# Single replacements in a minibinder against a GNAT family N-acetyltransferase

The target is a GNAT family N-acetyltransferase from Xanthomonadaceae.

Target sequence: MSTLIQTERLHLRLMDPDRDAADMLALLNEPGFIRNIADRKVRTLAQARDYTAERVLGSYTLNGFGMYAIVRRSDGAWLGNAGLVRRAELPGPDIGYALRAEFEGQGYALEAARGVQHYARDVLGYPELFGIVAPHNDRSAALLRKLGMEARGTLHLPPPVDEQVLVFATPGAAMVPGSP

Starting minibinder, 66 residues: MVEEIKELIIEVAEENPEEGEEYLEDLREADSKTELYRVSLRIGEEQPELYAEYLRANPEFHKRRQ

Predicted structure:
């Protein structure tokens, strides 16, 4: 299917709600995903298909970008997702990523995120990006710093998350308005 | 359903009939958000030039390119 981004070990492609439903179901129910990102309350294959069609494909249609499937080039393994998110609370897109637990600790998240960063700059015209992380998630904060982002304060996300998060941005990005 | 986006995609397909005509029935018949998004994905995969025209017409995407 359409490959948007290629890196040394990975390619990132658009999701298909039917083809990717099983892998999305597994990812959304990873304990690390639920702990560090959110519980999307997706528990069945049909729910995963619907979630992918509504949230992921919806973002492609509405924003021209979204979350992409991360596929390892050597064996076709589905590692997780990475891409861009549009949030009303931020003045520009933010990078998102999540891996299945078995593929963590091998540099794949950083590799995928750099690919997204370059794609956003060169193809989509977003040279400046954001990132948000839970305050206790030191690993993700370190990754955003490796992407060249700087801490830019905090933001309160609305329900269902309803929590303060740390905000990162590339140097030169517009100021985050959420701190009056 | 996001009616404004559906109308925009239909308008772009109508304005580019060589690429777009085959999708018009499916676009008009889409009765849920997810059916619309599935047709949009199919357009992006099968007719990238038509999809590029839609993205150029979308105010969010156009504003970010300039």
């Amino acid at each position: 299917m359409s490959t948007l981004i290629q890196t040394e070990r990975l390619h990132l492609r658009l999701m298909d709600p039917d083809r990717d439903a099983a892998d999305m179901l597994a990812l959304l129910n990873e304990p690390g995903f639920i702990r560090n990102i959110a519980d999307r309350k997706v528990r069945t294959l049909a729910q995963a298909r619907d979630y992918t069609a509504e949230r992921v494909l919806g973002s492609y249609t509405l924003n021209g970008f979204g979350m992409y499937a991360i596929v390892r080039r050597s064996d076709g393994a589905w590692l997780g997702n990475a891409g861009l998110v549009r949030r009303a609370e931020l003045p520009g897109p933010d990078i998102g990523y999540a891996l299945r637990a078995e593929f963590e600790g091998q540099g794949y998240a950083l590799e995928a995120a750099r690919g997204v960063q370059h794609y956003a700059r060169d193809v989509l015209g977003y040279p400046e990006l954001f990132g948000i992380v839970a305050p206790h998630n030191d690993r993700s904060a370190a990754l955003l710093r490796k992407l060249g982002m700087e801490a830019r304060g905090t933001l309160h996300l609305p329900p269902p998350v309803d929590e303060q998060v740390l905000v990162f941005a590339t140097p030169g990005a517009a100021m985050v308005p959420g701190s009056p | 359903m996001v009616e404004e986006i559906k109308e925009l995609i239909i308008e772009v397909a109508e304005e580019n009939p060589e690429e777009g005509e085959e999708y018009l029935e499916d676009l008009r018949e889409a009765d849920s958000k997810t059916e619309l998004y599935r047709v949009s994905l199919r357009i992006g995969e099968e007719q990238p030039e038509l999809y590029a025209e839609y993205l150029r017409a979308n105010p969010e995407f156009h504003k970010r390119r300039q």

All structures and outcomes here are computational predictions, and none has been measured experimentally.

## Round 1: Glu4→Arg

Glu4→Arg, in the binder's first helix, leaves the modelled interaction about as strong as before. Neither side chain holds a contact with the target, so the reversed charge presumably has little to act on. Elsewhere, binder Leu55 settles against target Gly64 without evident benefit. The starting design remains the incumbent.

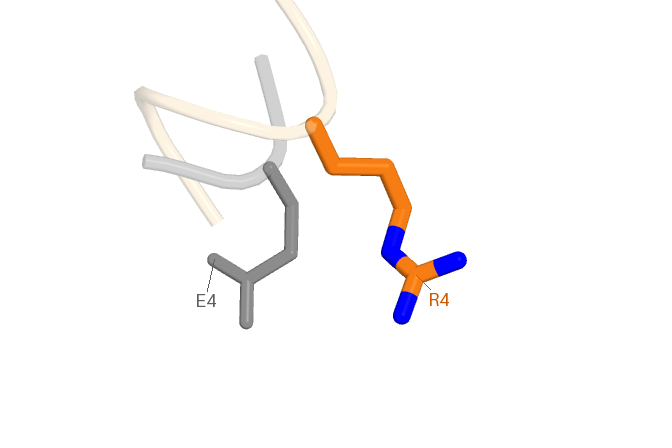
Glu4→Arg, with the old side chain gray and the new one orange; target residues, blue in close-ups, are too distant to appear here. In every panel, a dashed line is a polar contact in that particular model; the discussion ignores those that don't recur across predictions.

## Round 2: Leu41→Pro

Leu41→Pro, in helix 3, is disfavored by the calculation and is dropped. The leucine rests against target Leu14 and Leu57, whereas the proline variant cannot be placed reliably on the target. Proline lacks the amide hydrogen that helical bonding requires, so it may distort the helix that supplies much of the interface.

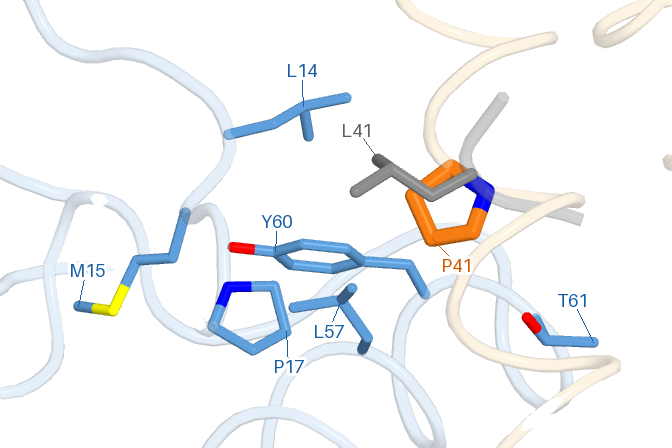
Leu41→Pro, with target Leu14, Met15, Pro17, Leu57, Tyr60 and Thr61.

## Round 3: Tyr54→Ile

Tyr54→Ile, in helix 4, performs on a par with the incumbent in silico. The tyrosine hydrogen-bonds to the backbone of target Thr61, while isoleucine finds no lasting partner. Other contacts rearrange: binder Ile5 and Leu41 gain packing, Thr34 and Tyr51 lose contacts, and Glu45 approaches the like charge of target Asp16. These changes may roughly cancel, and Tyr54 stays.

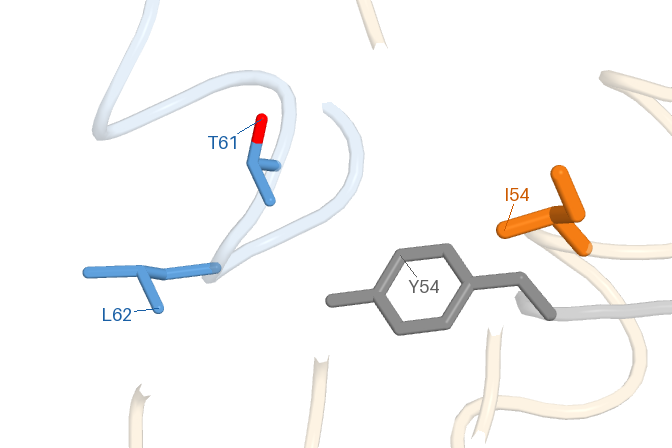
Tyr54→Ile beside target Thr61 and Leu62.

## Round 4: Tyr37→Arg

Tyr37→Arg is expected to reduce affinity. From helix 3, the tyrosine lies across Glu54, Leu57, Gly58 and Thr61 on a target helix; with arginine, the binding arrangement becomes uncertain. Glycine leaves room on a helix surface for a broad ring, and a flexible, charged chain probably covers that space poorly. The incumbent keeps Tyr37.

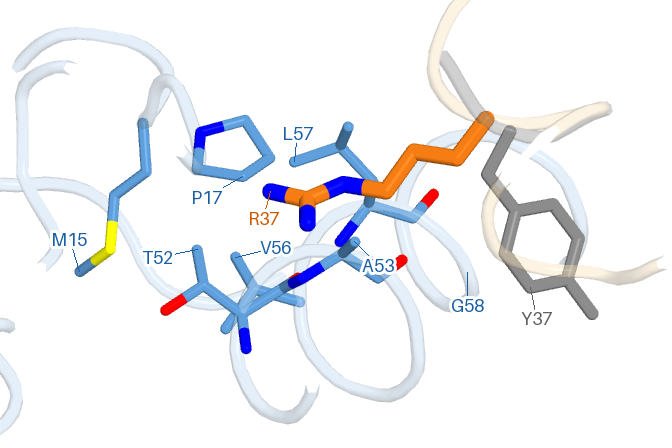
Tyr37→Arg, with the variant laid onto the earlier design's pose, near target residues including Ala53, Val56, Leu57 and Gly58.

## Round 5: Glu60→Leu

The calculation is indifferent to Glu60→Leu in helix 4. The glutamate only grazes target Arg86 and Tyr126, and the leucine brushes just as lightly against target Leu62 and Asn63. Added hydrophobicity likely earns little when so little of it meets the target. The replacement is not kept.

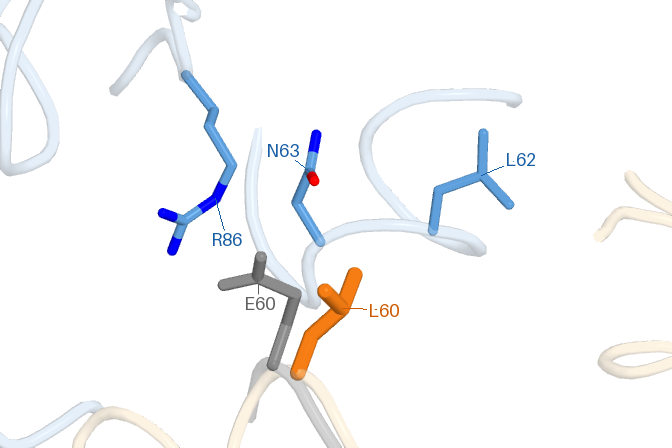
Glu60→Leu, with target Leu62, Asn63 and Arg86.

## Round 6: Arg64→Ile

Arg64→Ile, near the end of helix 4, is about equal to the incumbent by the score. Arginine touches target Tyr126 but sits close to the like charge of target Arg86. Isoleucine removes that charge and contacts target Pro93 and Tyr126, while binder Phe61 gains a backbone hydrogen bond to Tyr126. The contacts do not explain why this brings no advantage. Arg64 remains.

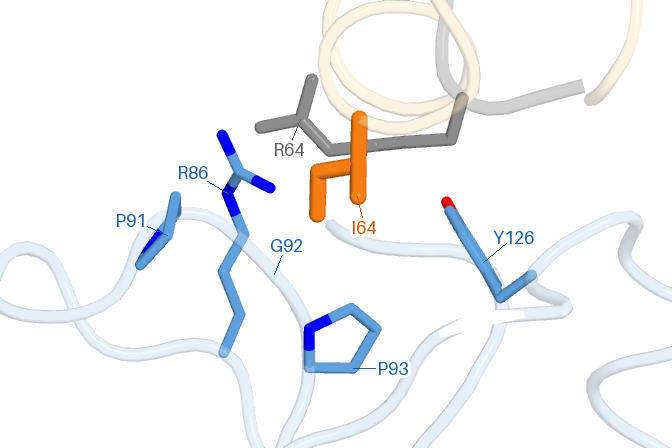
Arg64→Ile, with the old binder laid onto the new pose, near target Arg86, Pro93 and Tyr126.

## Round 7: Leu41→Ala

With Leu41→Ala, the modelled interaction gets stronger. Leucine reaches both Leu14 and Leu57 of the target, and alanine keeps only Leu57, so the contacts alone do not account for the gain. Alanine favors helix formation, and its methyl group may be easier to seat against this surface. This variant becomes the incumbent.

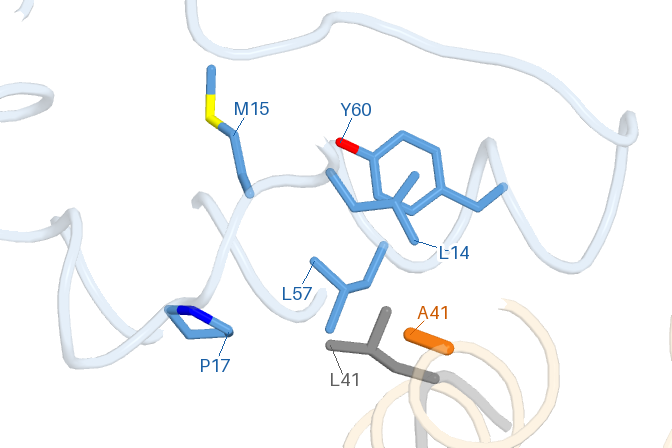
Leu41→Ala among target Leu14, Met15, Pro17, Leu57 and Tyr60.

## Round 8: Tyr51→Trp

Tyr51→Trp, in helix 4 of the Ala41 design, is expected to leave affinity about the same. The tyrosine's hydrogen bond to the backbone of target Tyr60 gives way to tryptophan packing against the same residue. It looks like an even trade, and Tyr51 is retained.

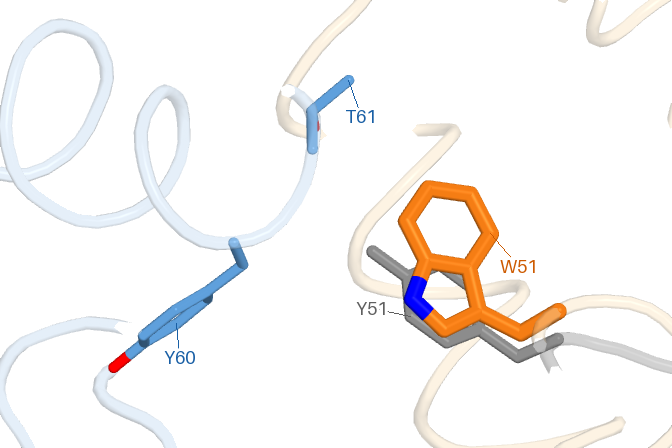
Tyr51→Trp next to target Tyr60 and Thr61.

## Round 9: Ala41→Met

Ala41→Met underperforms the incumbent in silico. Alanine makes a compact contact with target Leu57, but the methionine variant yields no dependable model of the complex. A longer nonpolar chain may cost more to accommodate here than it returns in packing, which would also fit alanine's advantage over leucine. Ala41 stays.

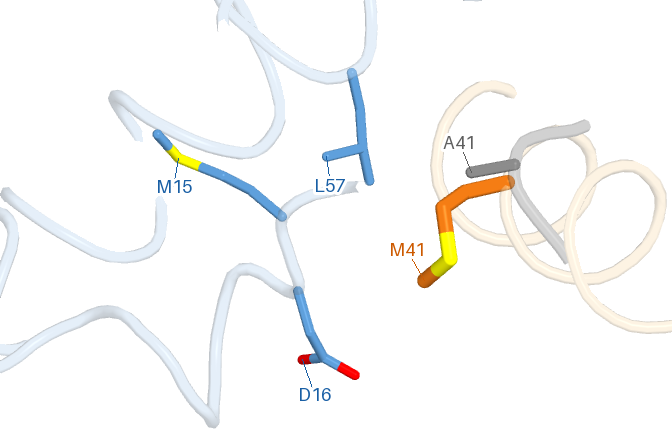
Ala41→Met, with target Met15, Asp16 and Leu57.

## Round 10: Thr34→Leu

Thr34→Leu, in helix 3, is inferior by the score and is set aside. Both side chains lie against target Ala53 and Glu54, so the added bulk finds no new partner. Far along the chain, binder Arg65 loses a hydrogen bond to the backbone of target Leu124. A small polar residue may suit this partly charged spot better, though the contacts leave the cause open.

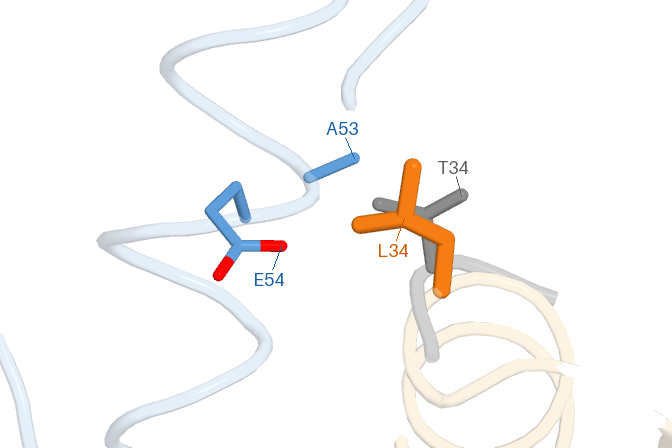
Thr34→Leu beside target Ala53 and Glu54.

## Round 11: Tyr37→His

Tyr37→His makes the modelled interaction much weaker. In place of the tyrosine's contacts along target Glu54, Leu57, Gly58 and Thr61, no convincing binding mode emerges. Histidine is aromatic but smaller and more polar. Together with the arginine result, this suggests that the site needs a broad, largely nonpolar ring. Tyr37 is kept.

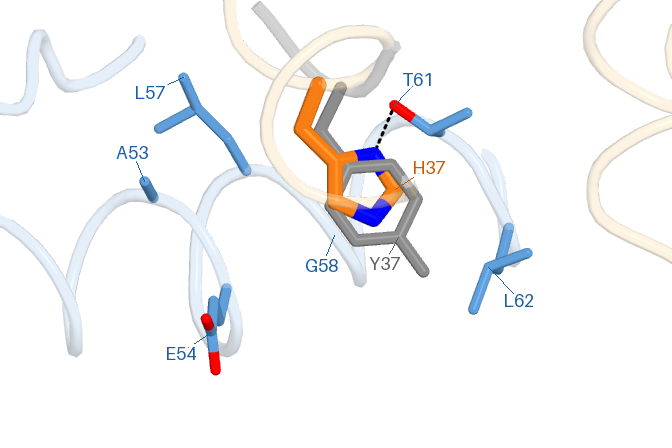
Tyr37→His, with target residues including Glu54, Leu57, Gly58 and Thr61.

## Round 12: Ile5→Phe

The calculation strongly disfavors Ile5→Phe in helix 1. The incumbent's isoleucine only skims target Thr61 and Leu62, yet with phenylalanine the binder has no well-defined position on the target. Losing so light a contact hardly explains the drop. The ring may crowd the interface or disturb packing between the binder's own helices. Ile5 remains.

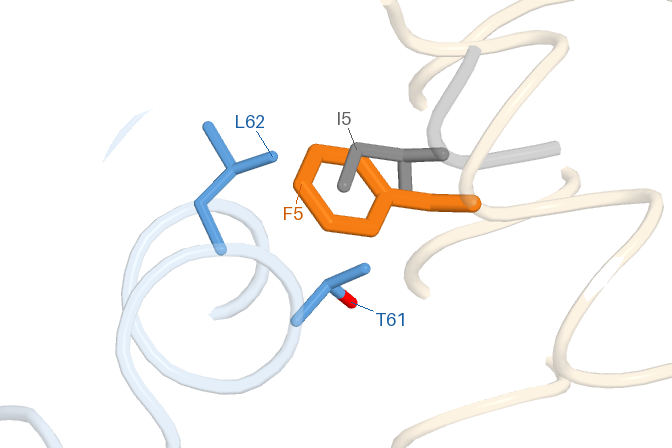
Ile5→Phe near target Thr61 and Leu62.

## Round 13: Ala41→Arg

Ala41→Arg roughly matches the incumbent in silico. Where alanine meets only target Leu57, arginine also runs along target Leu14, Asp16 and Tyr60 and hydrogen-bonds to the backbone of Met15. Size alone therefore cannot be the rule at this position. Arginine's polar tip may repay the cost of fitting a long chain in a way that leucine and methionine cannot. With no net gain, alanine is carried forward.

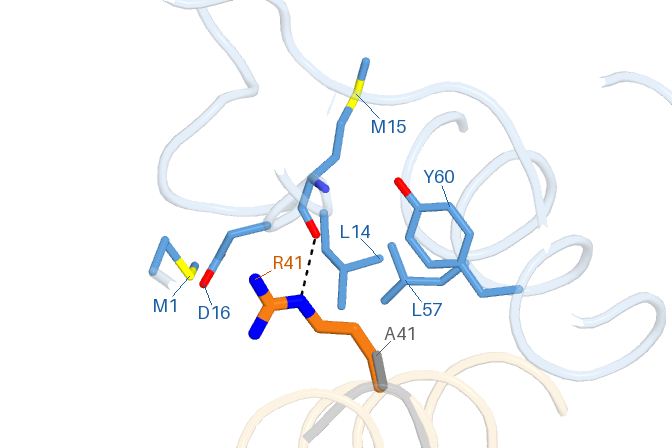
Ala41→Arg among target Leu14, Met15, Asp16, Leu57 and Tyr60.

## Round 14: Glu45→Trp

Predicted affinity is essentially unchanged by Glu45→Trp in helix 3. The glutamate contacts target Met1 and Ser2 and hydrogen-bonds to the Ser2 backbone. Tryptophan keeps Met1 and spreads over the target from Leu14 to Pro17. The wider packing perhaps only offsets the lost polar contact, and the incumbent keeps Glu45.

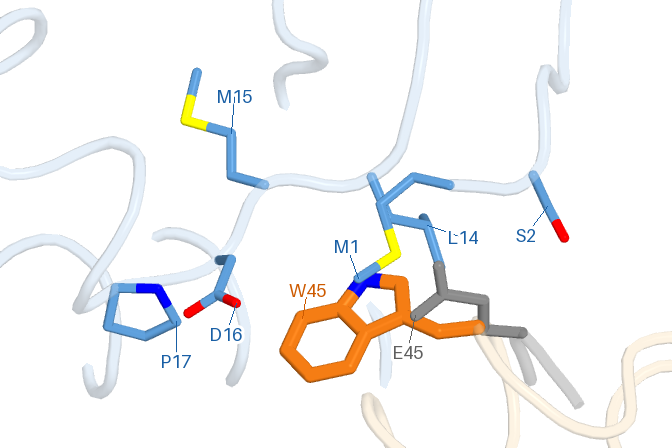
Glu45→Trp, with target Met1, Ser2 and Leu14 through Pro17.

## Round 15: Pro59→Phe

Pro59→Phe, in helix 4, is expected to enhance affinity greatly. Proline has no persistent contact with the target, whereas phenylalanine lies against the target loop at Gly125 and Tyr126. A glycine beside an aromatic residue offers a plausible seat for a ring, and removing proline may also regularize the helix.

The binder shifts as well, bringing its Ile5 firmly against target Thr61 and Leu62, and its Leu36 against Thr61. Binder Arg64 no longer sits close to target Arg86, while binder Tyr51 and Arg65 give up hydrogen bonds to the target backbone. How much of the gain comes from the ring itself and how much from this reseating is unclear. The variant becomes the incumbent.

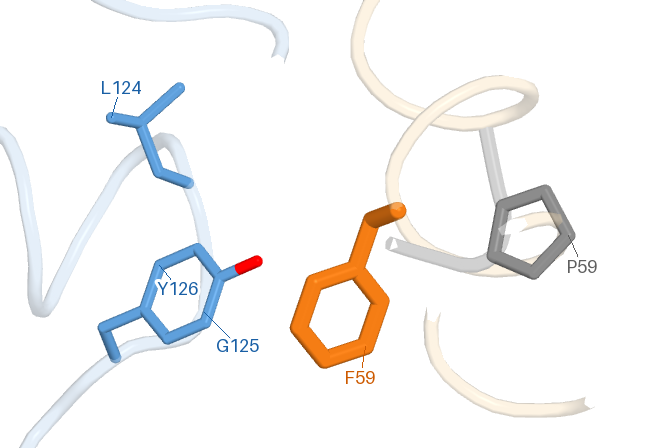
Pro59→Phe, with the old binder laid onto the new pose, beside target Leu124, Gly125 and Tyr126.

## The design with Leu41→Ala and Pro59→Phe

The best design overall carries Leu41→Ala and Pro59→Phe. It far outperforms the starting design in silico, and its interface is predicted with confidence.

Final sequence: MVEEIKELIIEVAEENPEEGEEYLEDLREADSKTELYRVSARIGEEQPELYAEYLRANFEFHKRRQ

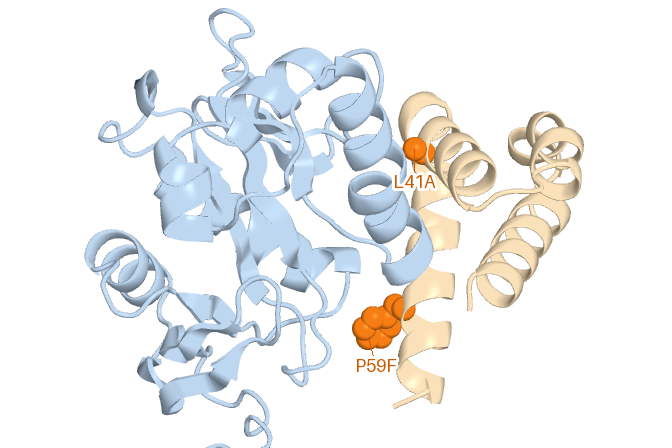
The whole final complex, with the target pale blue, the binder pale orange and the changed side chains, Ala41 and Phe59, as orange spheres.

## What this target wants from a binder

The predictions favor a binder that covers the target helix from Ala53 to Leu62. Binder Tyr37 supplies the central broad ring, with threonine preferred over leucine at 34 and isoleucine over phenylalanine at 5. Alanine suits position 41, although arginine, which adds a hydrogen bond, does about as well. In helix 4, the calculation strongly prefers phenylalanine to proline at 59, opposite target Gly125 and Tyr126.

Polar contacts surround this packing. Binder Lys33, Arg38 and Glu45 form salt bridges with target Glu54, Asp18 and Arg19, respectively. Binder Ser40 hydrogen-bonds to target Thr61, and binder Tyr54, Asn58 and His62 bond to the target backbone between Thr61 and Gly64. Of these positions only 45 and 54 are varied, both with neutral results before the binder shifts, so none is shown to be essential.

The predictions argue against arginine or histidine at 37, proline or long nonpolar chains at 41, and the bulkier replacements tried at 5 and 34. The replacements at 4, 51, 60 and 64 make little difference, and extra contacts alone do not reliably strengthen the modelled interaction.